Biochemist: How does a binder grip a patch of loops where greasy side chains sit among acidic ones? The former favor burial, while the latter are costly to pull out of water. Here that patch belongs to a pentapeptide repeat-containing protein from Neosynechococcus sphagnicola, and the binder is a nanobody.

The target sequence is: MLERYAAGERDFSRQQLSGINLSGANLRGAKLAISDLSAADLSYADLRGSDLSGANLNRAKLSQANLQGANLKTANFEGAVLRGANLSQTNLSWATLKAANLFEATLAGAILFETKLSMAVLPDGTCLD

The starting nanobody is: QVQLVESGGGSVQAGGSLRLSCAASGTGFILRYMGWFRQAPGKEREGVAALSVLSGKTYYADSVKGRFTVSLDNAKNTVYLQMNSLKPEDTALYYCAAERLSSRRRRFLENPDYWGQGTQVTVSA

Modelled complex:
Amino acid sequence: MLERYAAGERDFSRQQLSGINLSGANLRGAKLAISDLSAADLSYADLRGSDLSGANLNRAKLSQANLQGANLKTANFEGAVLRGANLSQTNLSWATLKAANLFEATLAGAILFETKLSMAVLPDGTCLD
Amino acid sequence: QVQLVESGGGSVQAGGSLRLSCAASGTGFILRYMGWFRQAPGKEREGVAALSVLSGKTYYADSVKGRFTVSLDNAKNTVYLQMNSLKPEDTALYYCAAERLSSRRRRFLENPDYWGQGTQVTVSA
């Protein structure tokens, strides 16, 4: 995957990528719509301006990932670890963050229309019911 | 900490329009509600308009329905109050207010978490 990205490929939509190790990867502008990234390691990855709409990120590791400006509409972040992630300027409409860990994440300018946040750890450390 | 900064107040003749804005800044928060209150001299502070950040649902005092519109620019963390068909009785100090999602009390209209400094709106006959 990363060699293809380095060669200029950007469309990785609808891929089966469960458990993939992409820690620290450069994936700016990658199209990952509807891909299965469950339990993937995306910690410290650069995902700025990427398309993750409808992606399955259940239990993914996204600590310190940079998602600024990403399209996250309808994505599944249930149980994901987003500690210190940059979610500024993202579209999280209809996404689920149920039980996600957002401790110290940034969300400036994020669209949270109909976003599900039950049991999430919020950026200030508060746990929702 | 959340800081709220209002702007757009001023003087206008009856029938005129003004647009207030309120920028929210700070770190470590997600807002549940943003909205506007006002206080005329010698009167109690009253709610004017509010918006749910998560649902987009809007709420208005009966006295301003059809004349005032509250809206949100998510990219700027800024709430607006468009005030049309202004009347002398709309003269007041207008305050921006906000409630955090982490707030344990969902009583925005009674006890918001944060207040701006206020911006004066004066409507002359």

Structural biologist: Every structure and binding effect I describe is computed, and none is measured at the bench. Numbering runs sequentially along each chain, without an antibody scheme.

In the starting model, Ile30 in the binder's CDR1 loop rests against target Leu107 and Pro123. In CDR2, Leu54 meets target Leu112 and shares a backbone hydrogen bond with target Glu114. In CDR3, Leu101 lies against target Leu122 and Leu128, while Arg100 forms a salt bridge with target Asp124.

Biochemist: What does F29D do in CDR1?

Structural biologist: It scores about level with the starting design, which remains the running best. Binder Phe29 has no persistent contact with the target, so there is little to lose. The aspartate brings a negative charge near target Asp124, but any repulsion appears to cost little.

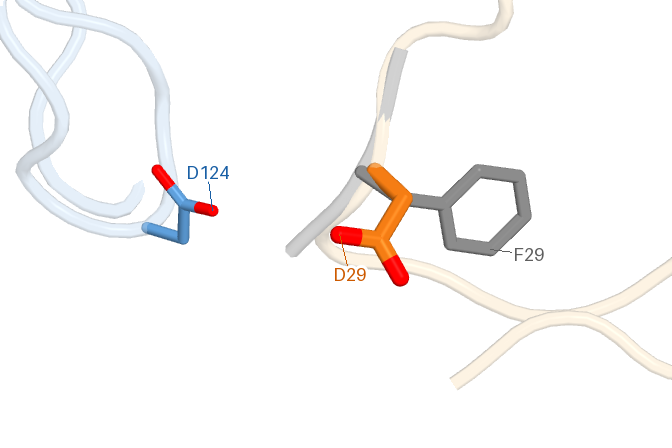
F29D is shown near target Asp124, with the old side chain in gray, the new one in orange and the target in blue. Each close-up shows one of several predicted models, with close polar atoms joined by dashes; the discussion ignores those that don't recur across predictions.

Biochemist: And S102Y, in CDR3?

Structural biologist: Predicted affinity decreases. Binder Ser102 hydrogen-bonds to target Asp124 and sits against target Thr126. The tyrosine variant cannot be placed reliably, so its contacts are unknown. A large ring may fit poorly where the small serine sits.

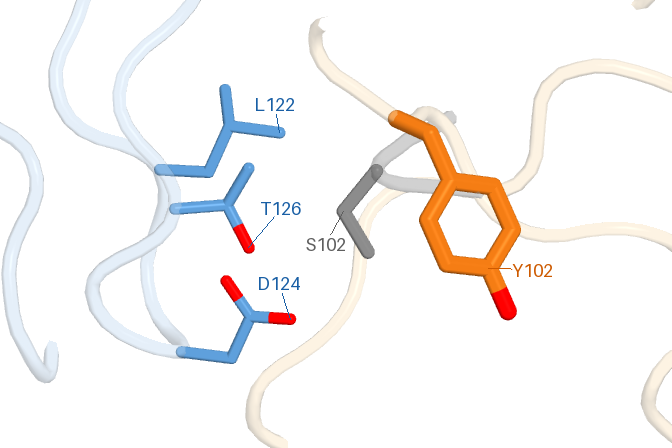
S102Y is shown with target Leu122, Asp124 and Thr126.

Biochemist: How does L54I fare in CDR2?

Structural biologist: It scores below the running best. Leucine offers side-chain contact with target Leu112 and the backbone bond to target Glu114, whereas isoleucine yields no dependable binding geometry. The side chains are equal in size, but isoleucine branches closer to the backbone, which could disturb that arrangement.

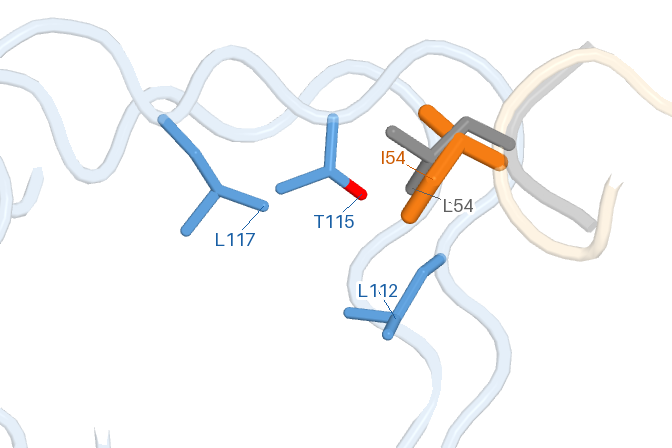
L54I appears beside target Leu112, Thr115 and Leu117.

Biochemist: What about G56A, in the same loop?

Structural biologist: Predicted affinity is essentially unchanged, so the mutation is not kept. Binder Gly56 only grazes target Phe113, and alanine's methyl group settles against that ring. Elsewhere, binder Arg100 loses its salt bridge to target Asp124. The changes may offset each other, or both may be minor.

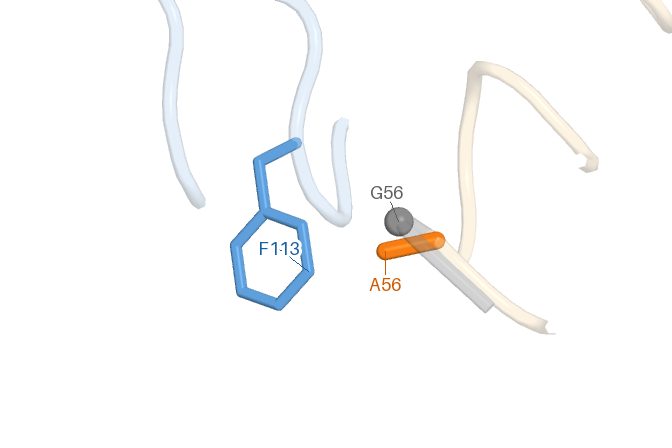
G56A is shown with target Phe113.

Biochemist: What happens with G28Y in CDR1?

Structural biologist: It is predicted to stabilize the complex, and this variant becomes the running best. Glycine scarcely reaches target Pro123 and Asp124, while tyrosine lies against target Glu104, Ala105 and Pro123. Aromatic rings pair well with proline and other aliphatic surfaces, so the added packing is a plausible source of the gain.

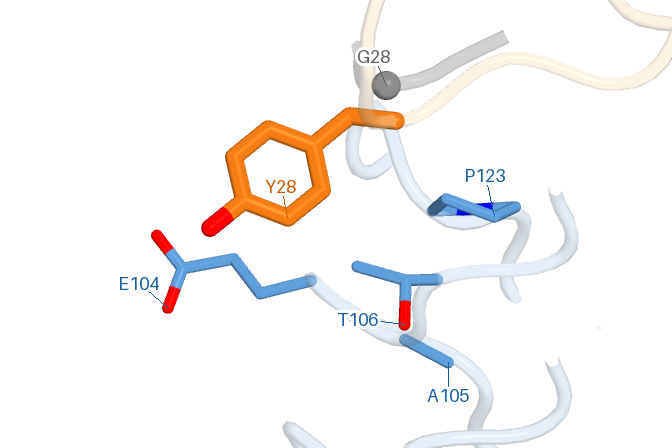
G28Y is shown among target Glu104, Ala105, Thr106 and Pro123.

Biochemist: With Tyr28 carried forward, what does I30L do?

Structural biologist: The variant scores below the running best. Either side chain at this CDR1 position contacts target Leu107 and Pro123, so the contacts alone do not explain the difference.

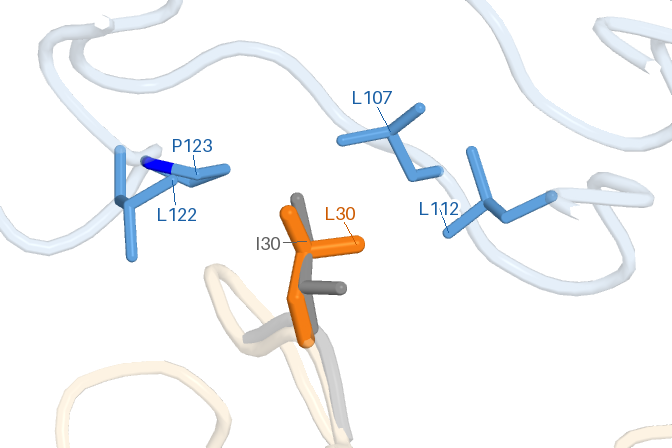
I30L appears with target Leu107, Leu112, Leu122 and Pro123.

Biochemist: How about L54S?

Structural biologist: Predicted affinity decreases. Serine preserves the backbone hydrogen bond to target Glu114 but gives up the contact with target Leu112, suggesting that the nonpolar side chain contributes in its own right. CDR3 contacts shift too: binder Ser102 lets go of target Asp124 and Thr126, and binder Ser103 picks up target Leu128.

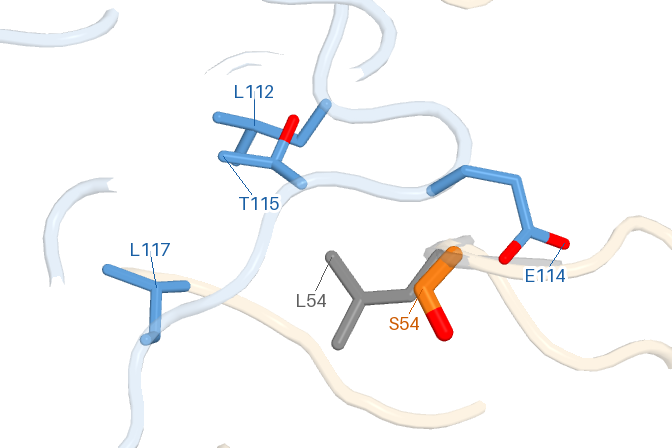
L54S is shown with target Leu112, Glu114, Thr115 and Leu117.

Biochemist: What is the result of F29W?

Structural biologist: This mutation is predicted to destabilize the complex. In the running best, Phe29 just brushes target Pro123, and tryptophan makes only glancing contact with target Leu107, Ala108 and Pro123. Again binder Ser102 loses target Asp124 and Thr126 while binder Ser103 gains target Leu128. The larger ring seems to find no snug place to sit.

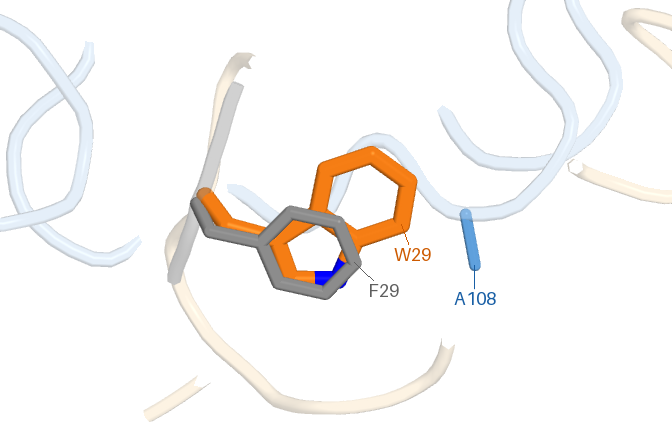
F29W is shown near target Ala108.

Biochemist: How does Y28L + L54M + R100K + S102K compare?

Structural biologist: It scores below the running best. Binder Leu28 retains target Glu104 and Pro123 but loses Ala105. Met54 keeps the backbone bond to target Glu114, trading target Leu112 for Thr115 and Leu117. Lys100 preserves the salt bridge to target Asp124. Lys102 loses serine's contacts with target Asp124 and Thr126 and merely skims Leu128. With these changes arriving together, no single mutation can be blamed.

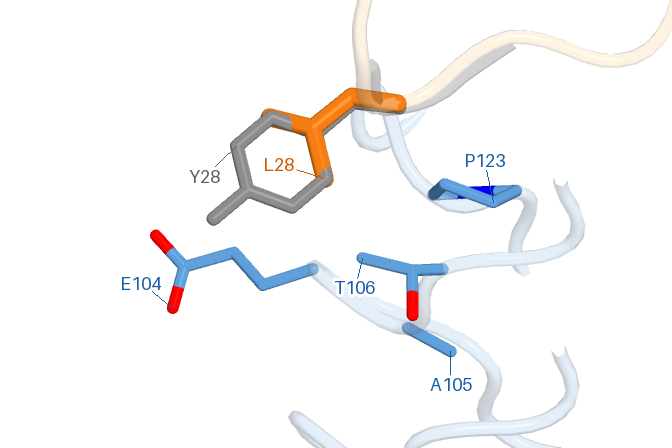
Y28L is shown with target Glu104, Ala105, Thr106 and Pro123.

Biochemist: And L54P?

Structural biologist: Predicted affinity decreases sharply. Where leucine engages target Leu112 and Glu114, the proline variant has no trustworthy placement. Proline lacks an amide hydrogen and restricts backbone shape, so it may be incompatible with the backbone pairing to target Glu114.

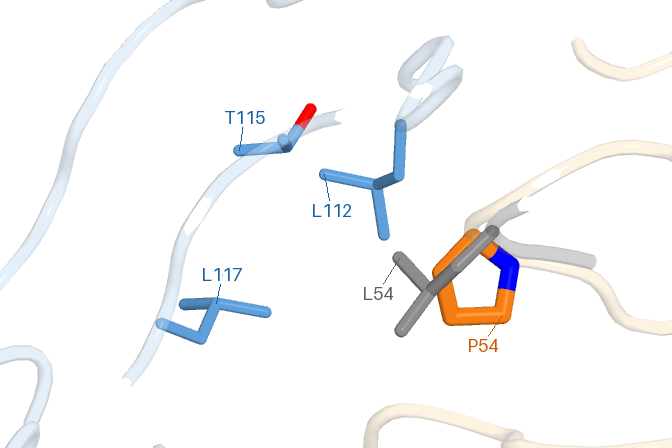
L54P appears with target Leu112, Thr115 and Leu117.

Biochemist: What does Y28Q give?

Structural biologist: A variant that scores below the running best. Glutamine touches target Glu104 and hydrogen-bonds to its backbone, but tyrosine's contacts with target Ala105 and Pro123 disappear. I infer that covering this surface is worth more than a hydrogen bond that must compete with water.

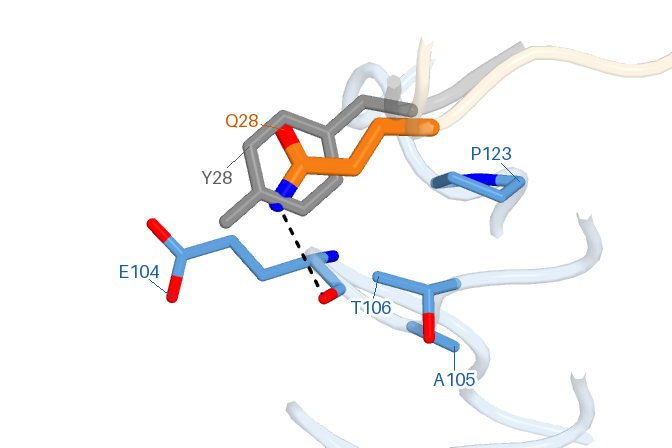
Y28Q is shown beside target Glu104, Ala105, Thr106 and Pro123.

Biochemist: What about G56W in CDR2?

Structural biologist: Predicted affinity increases greatly, and Trp56 joins Tyr28 in the running best. Glycine hardly meets target Phe113, whereas the indole spans target Ile111 and Phe113. Burying this broader hydrophobic surface probably explains why tryptophan helps where alanine makes no difference.

Elsewhere, binder Ser103 gains hydrogen bonds to the backbone of target Cys127 and Asp129. Binder Tyr28 loses target Ala105, and binder Ser102 loses target Asp124 and Thr126, so those contacts appear dispensable.

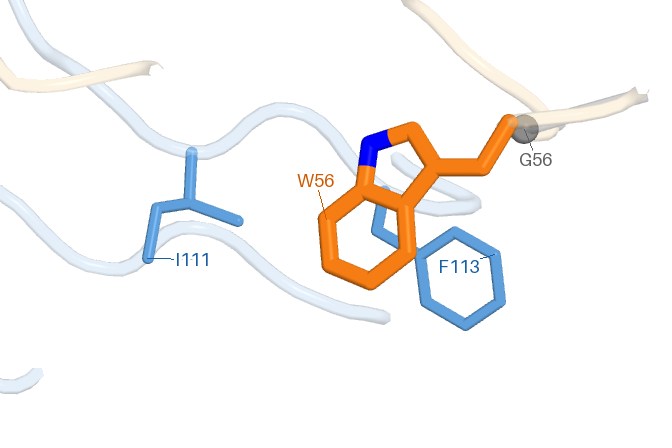
G56W is shown with target Ile111 and Phe113.

Biochemist: On that background, how does Y28W + I30V + L54F + S55L fare?

Structural biologist: It is predicted to destabilize the complex severely. Beforehand, binder Tyr28 contacts target Glu104, Thr106 and Pro123, and Ile30 contacts target Leu107 and Pro123. Binder Leu54 engages target Leu112 and Glu114, while Ser55 lightly touches target Phe113 and Glu114. Afterward, no reliable arrangement emerges. CDR1 and CDR2 change at once, and the cause cannot be assigned to one mutation.

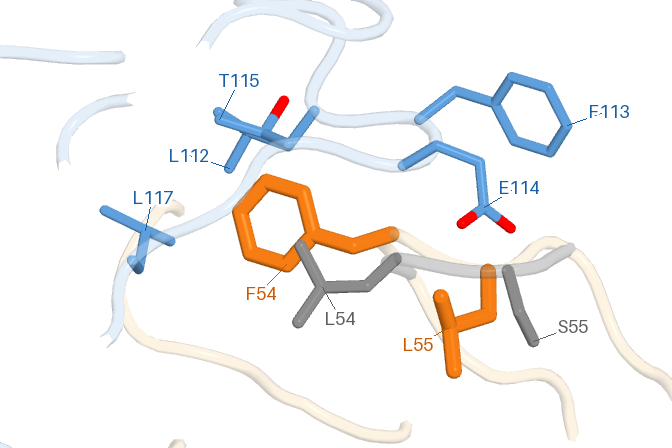
L54F + S55L are laid onto the earlier design's pose, with target Leu112, Phe113, Glu114, Thr115 and Leu117.

Biochemist: And V53R + L54E + L101I + S103K, across CDR2 and CDR3?

Structural biologist: That variant scores far below the running best. Before the change, binder Val53 grazes target Leu112, and Leu54 holds target Leu112 and Glu114. Binder Leu101 meets target Leu122 and Leu128, and Ser103 bonds to the backbone of target Cys127 and Asp129. The new model is too uncertain to read contacts from. Placing charges beside target Leu112 could be costly, but the CDR3 mutations may also contribute.

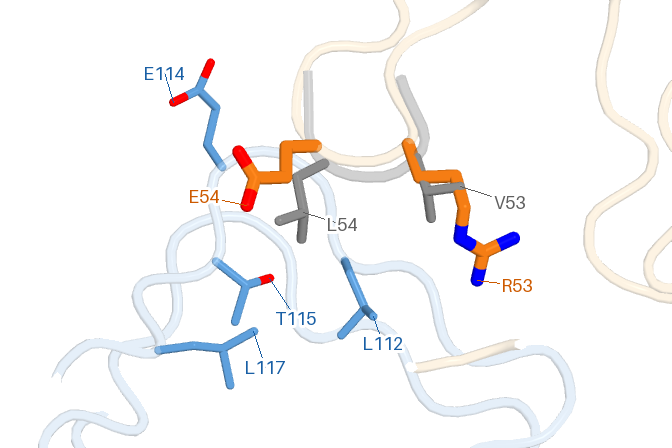
V53R + L54E are shown with target Leu112, Glu114, Thr115 and Leu117.

Biochemist: What does S55W do?

Structural biologist: Predicted affinity decreases steeply. Like serine, tryptophan at this CDR2 position only skims target Phe113 and Glu114, so its bulk adds no firm packing. Meanwhile, binder Ser103 loses its bonds to the backbone of target Cys127 and Asp129, and binder Ser102 regains target Thr126. The ring may alter how the nanobody sits, though the local contacts do not explain so large a loss.

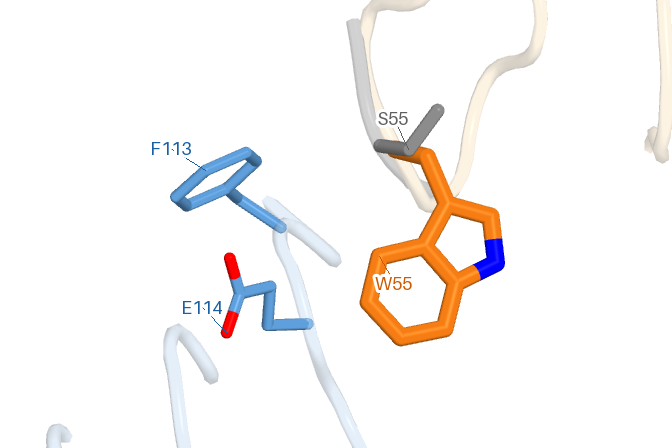
S55W appears beside target Phe113 and Glu114.

Biochemist: How about R107F in the binder's CDR3?

Structural biologist: It scores about the same as the running best and is not adopted. Neither arginine nor phenylalanine makes lasting contact with the target, which fits the indifference to such a large chemical change.

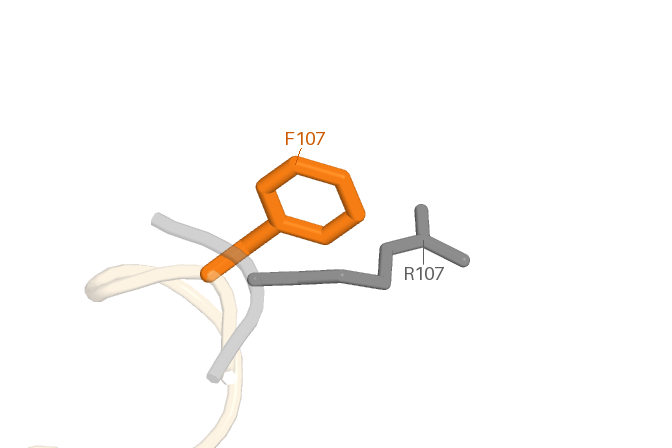
R107F is shown with no target residue close enough to be drawn.

Biochemist: What happens with F29T + L54F + S103R + R107F?

Structural biologist: The combination is predicted to stabilize the complex and becomes the running best. Binder Phe54 keeps leucine's contact with target Leu112 and the backbone bond to Glu114, while also reaching target Thr115 and Leu117. Binder Arg103 retains the bond to the backbone of target Cys127, loses the one to Asp129, and lies along target Leu128 and Asp129.

Binder Thr29 gives up phenylalanine's faint touch on target Pro123, and binder Phe107, like the arginine it replaces, has no lasting contact. Binder Tyr28 regains target Ala105 and adds both packing and a backbone hydrogen bond with target Asp124. The broader packing is a plausible explanation, but no mutation can take the credit alone.

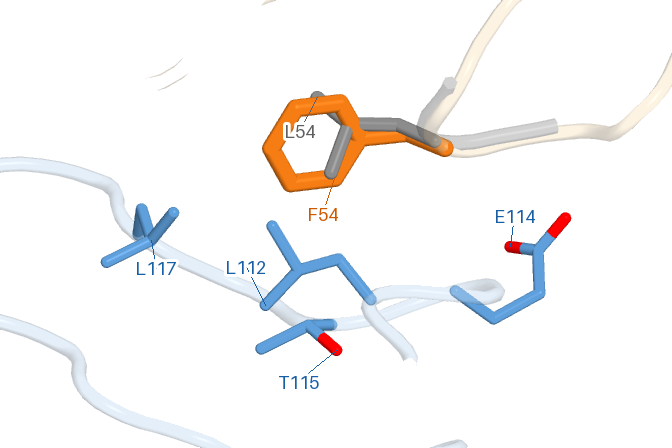
L54F is shown with target Leu112, Glu114, Thr115 and Leu117.

Biochemist: Which design is best overall?

Structural biologist: That one, which carries G28Y + F29T + L54F + G56W + S103R + R107F. It scores far above the starting nanobody, and its interface is predicted with confidence.

Its sequence is: QVQLVESGGGSVQAGGSLRLSCAASGTYTILRYMGWFRQAPGKEREGVAALSVFSWKTYYADSVKGRFTVSLDNAKNTVYLQMNSLKPEDTALYYCAAERLSRRRRFFLENPDYWGQGTQVTVSA

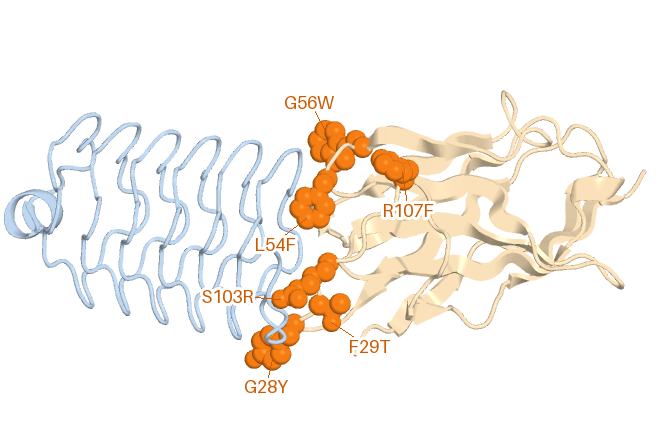
The whole final complex is shown with the target in pale blue, the binder in pale orange and the side chains that differ from the start as orange spheres.

Biochemist: So what does this target want from a binder?

Structural biologist: The predictions favor covering its nonpolar surfaces while hydrogen-bonding to its backbone. The clearest evidence is for aromatic side chains at binder positions 28 and 56: tyrosine against target Glu104 and Pro123, and tryptophan across target Ile111 and Phe113.

Binder position 54 favors a hydrophobic side chain that reaches target Leu112 and allows backbone pairing with Glu114. Leucine serves, as does phenylalanine in the final combination, although phenylalanine also appears in a variant that scores poorly. Position 30 prefers isoleucine to leucine against target Leu107 and Pro123.

In CDR3, Leu101 covers target Leu122 and Leu128, and Arg103 follows the target from Cys127 to Asp129, though neither position is varied alone. The binder's framework adds support, with Asn74 against target Ile111, Ala75 hydrogen-bonded to target Gln89, and Asn77 to the backbone of target Gly109. Despite the site's acidic residues, the final interface shows no salt bridge.

In the binder, the predictions disfavor proline, serine or isoleucine at 54, glutamine at 28, tyrosine at 102, and tryptophan at 29 or 55. Added bulk is favored where it has a target surface to settle firmly against, and a position just one residue away may offer none.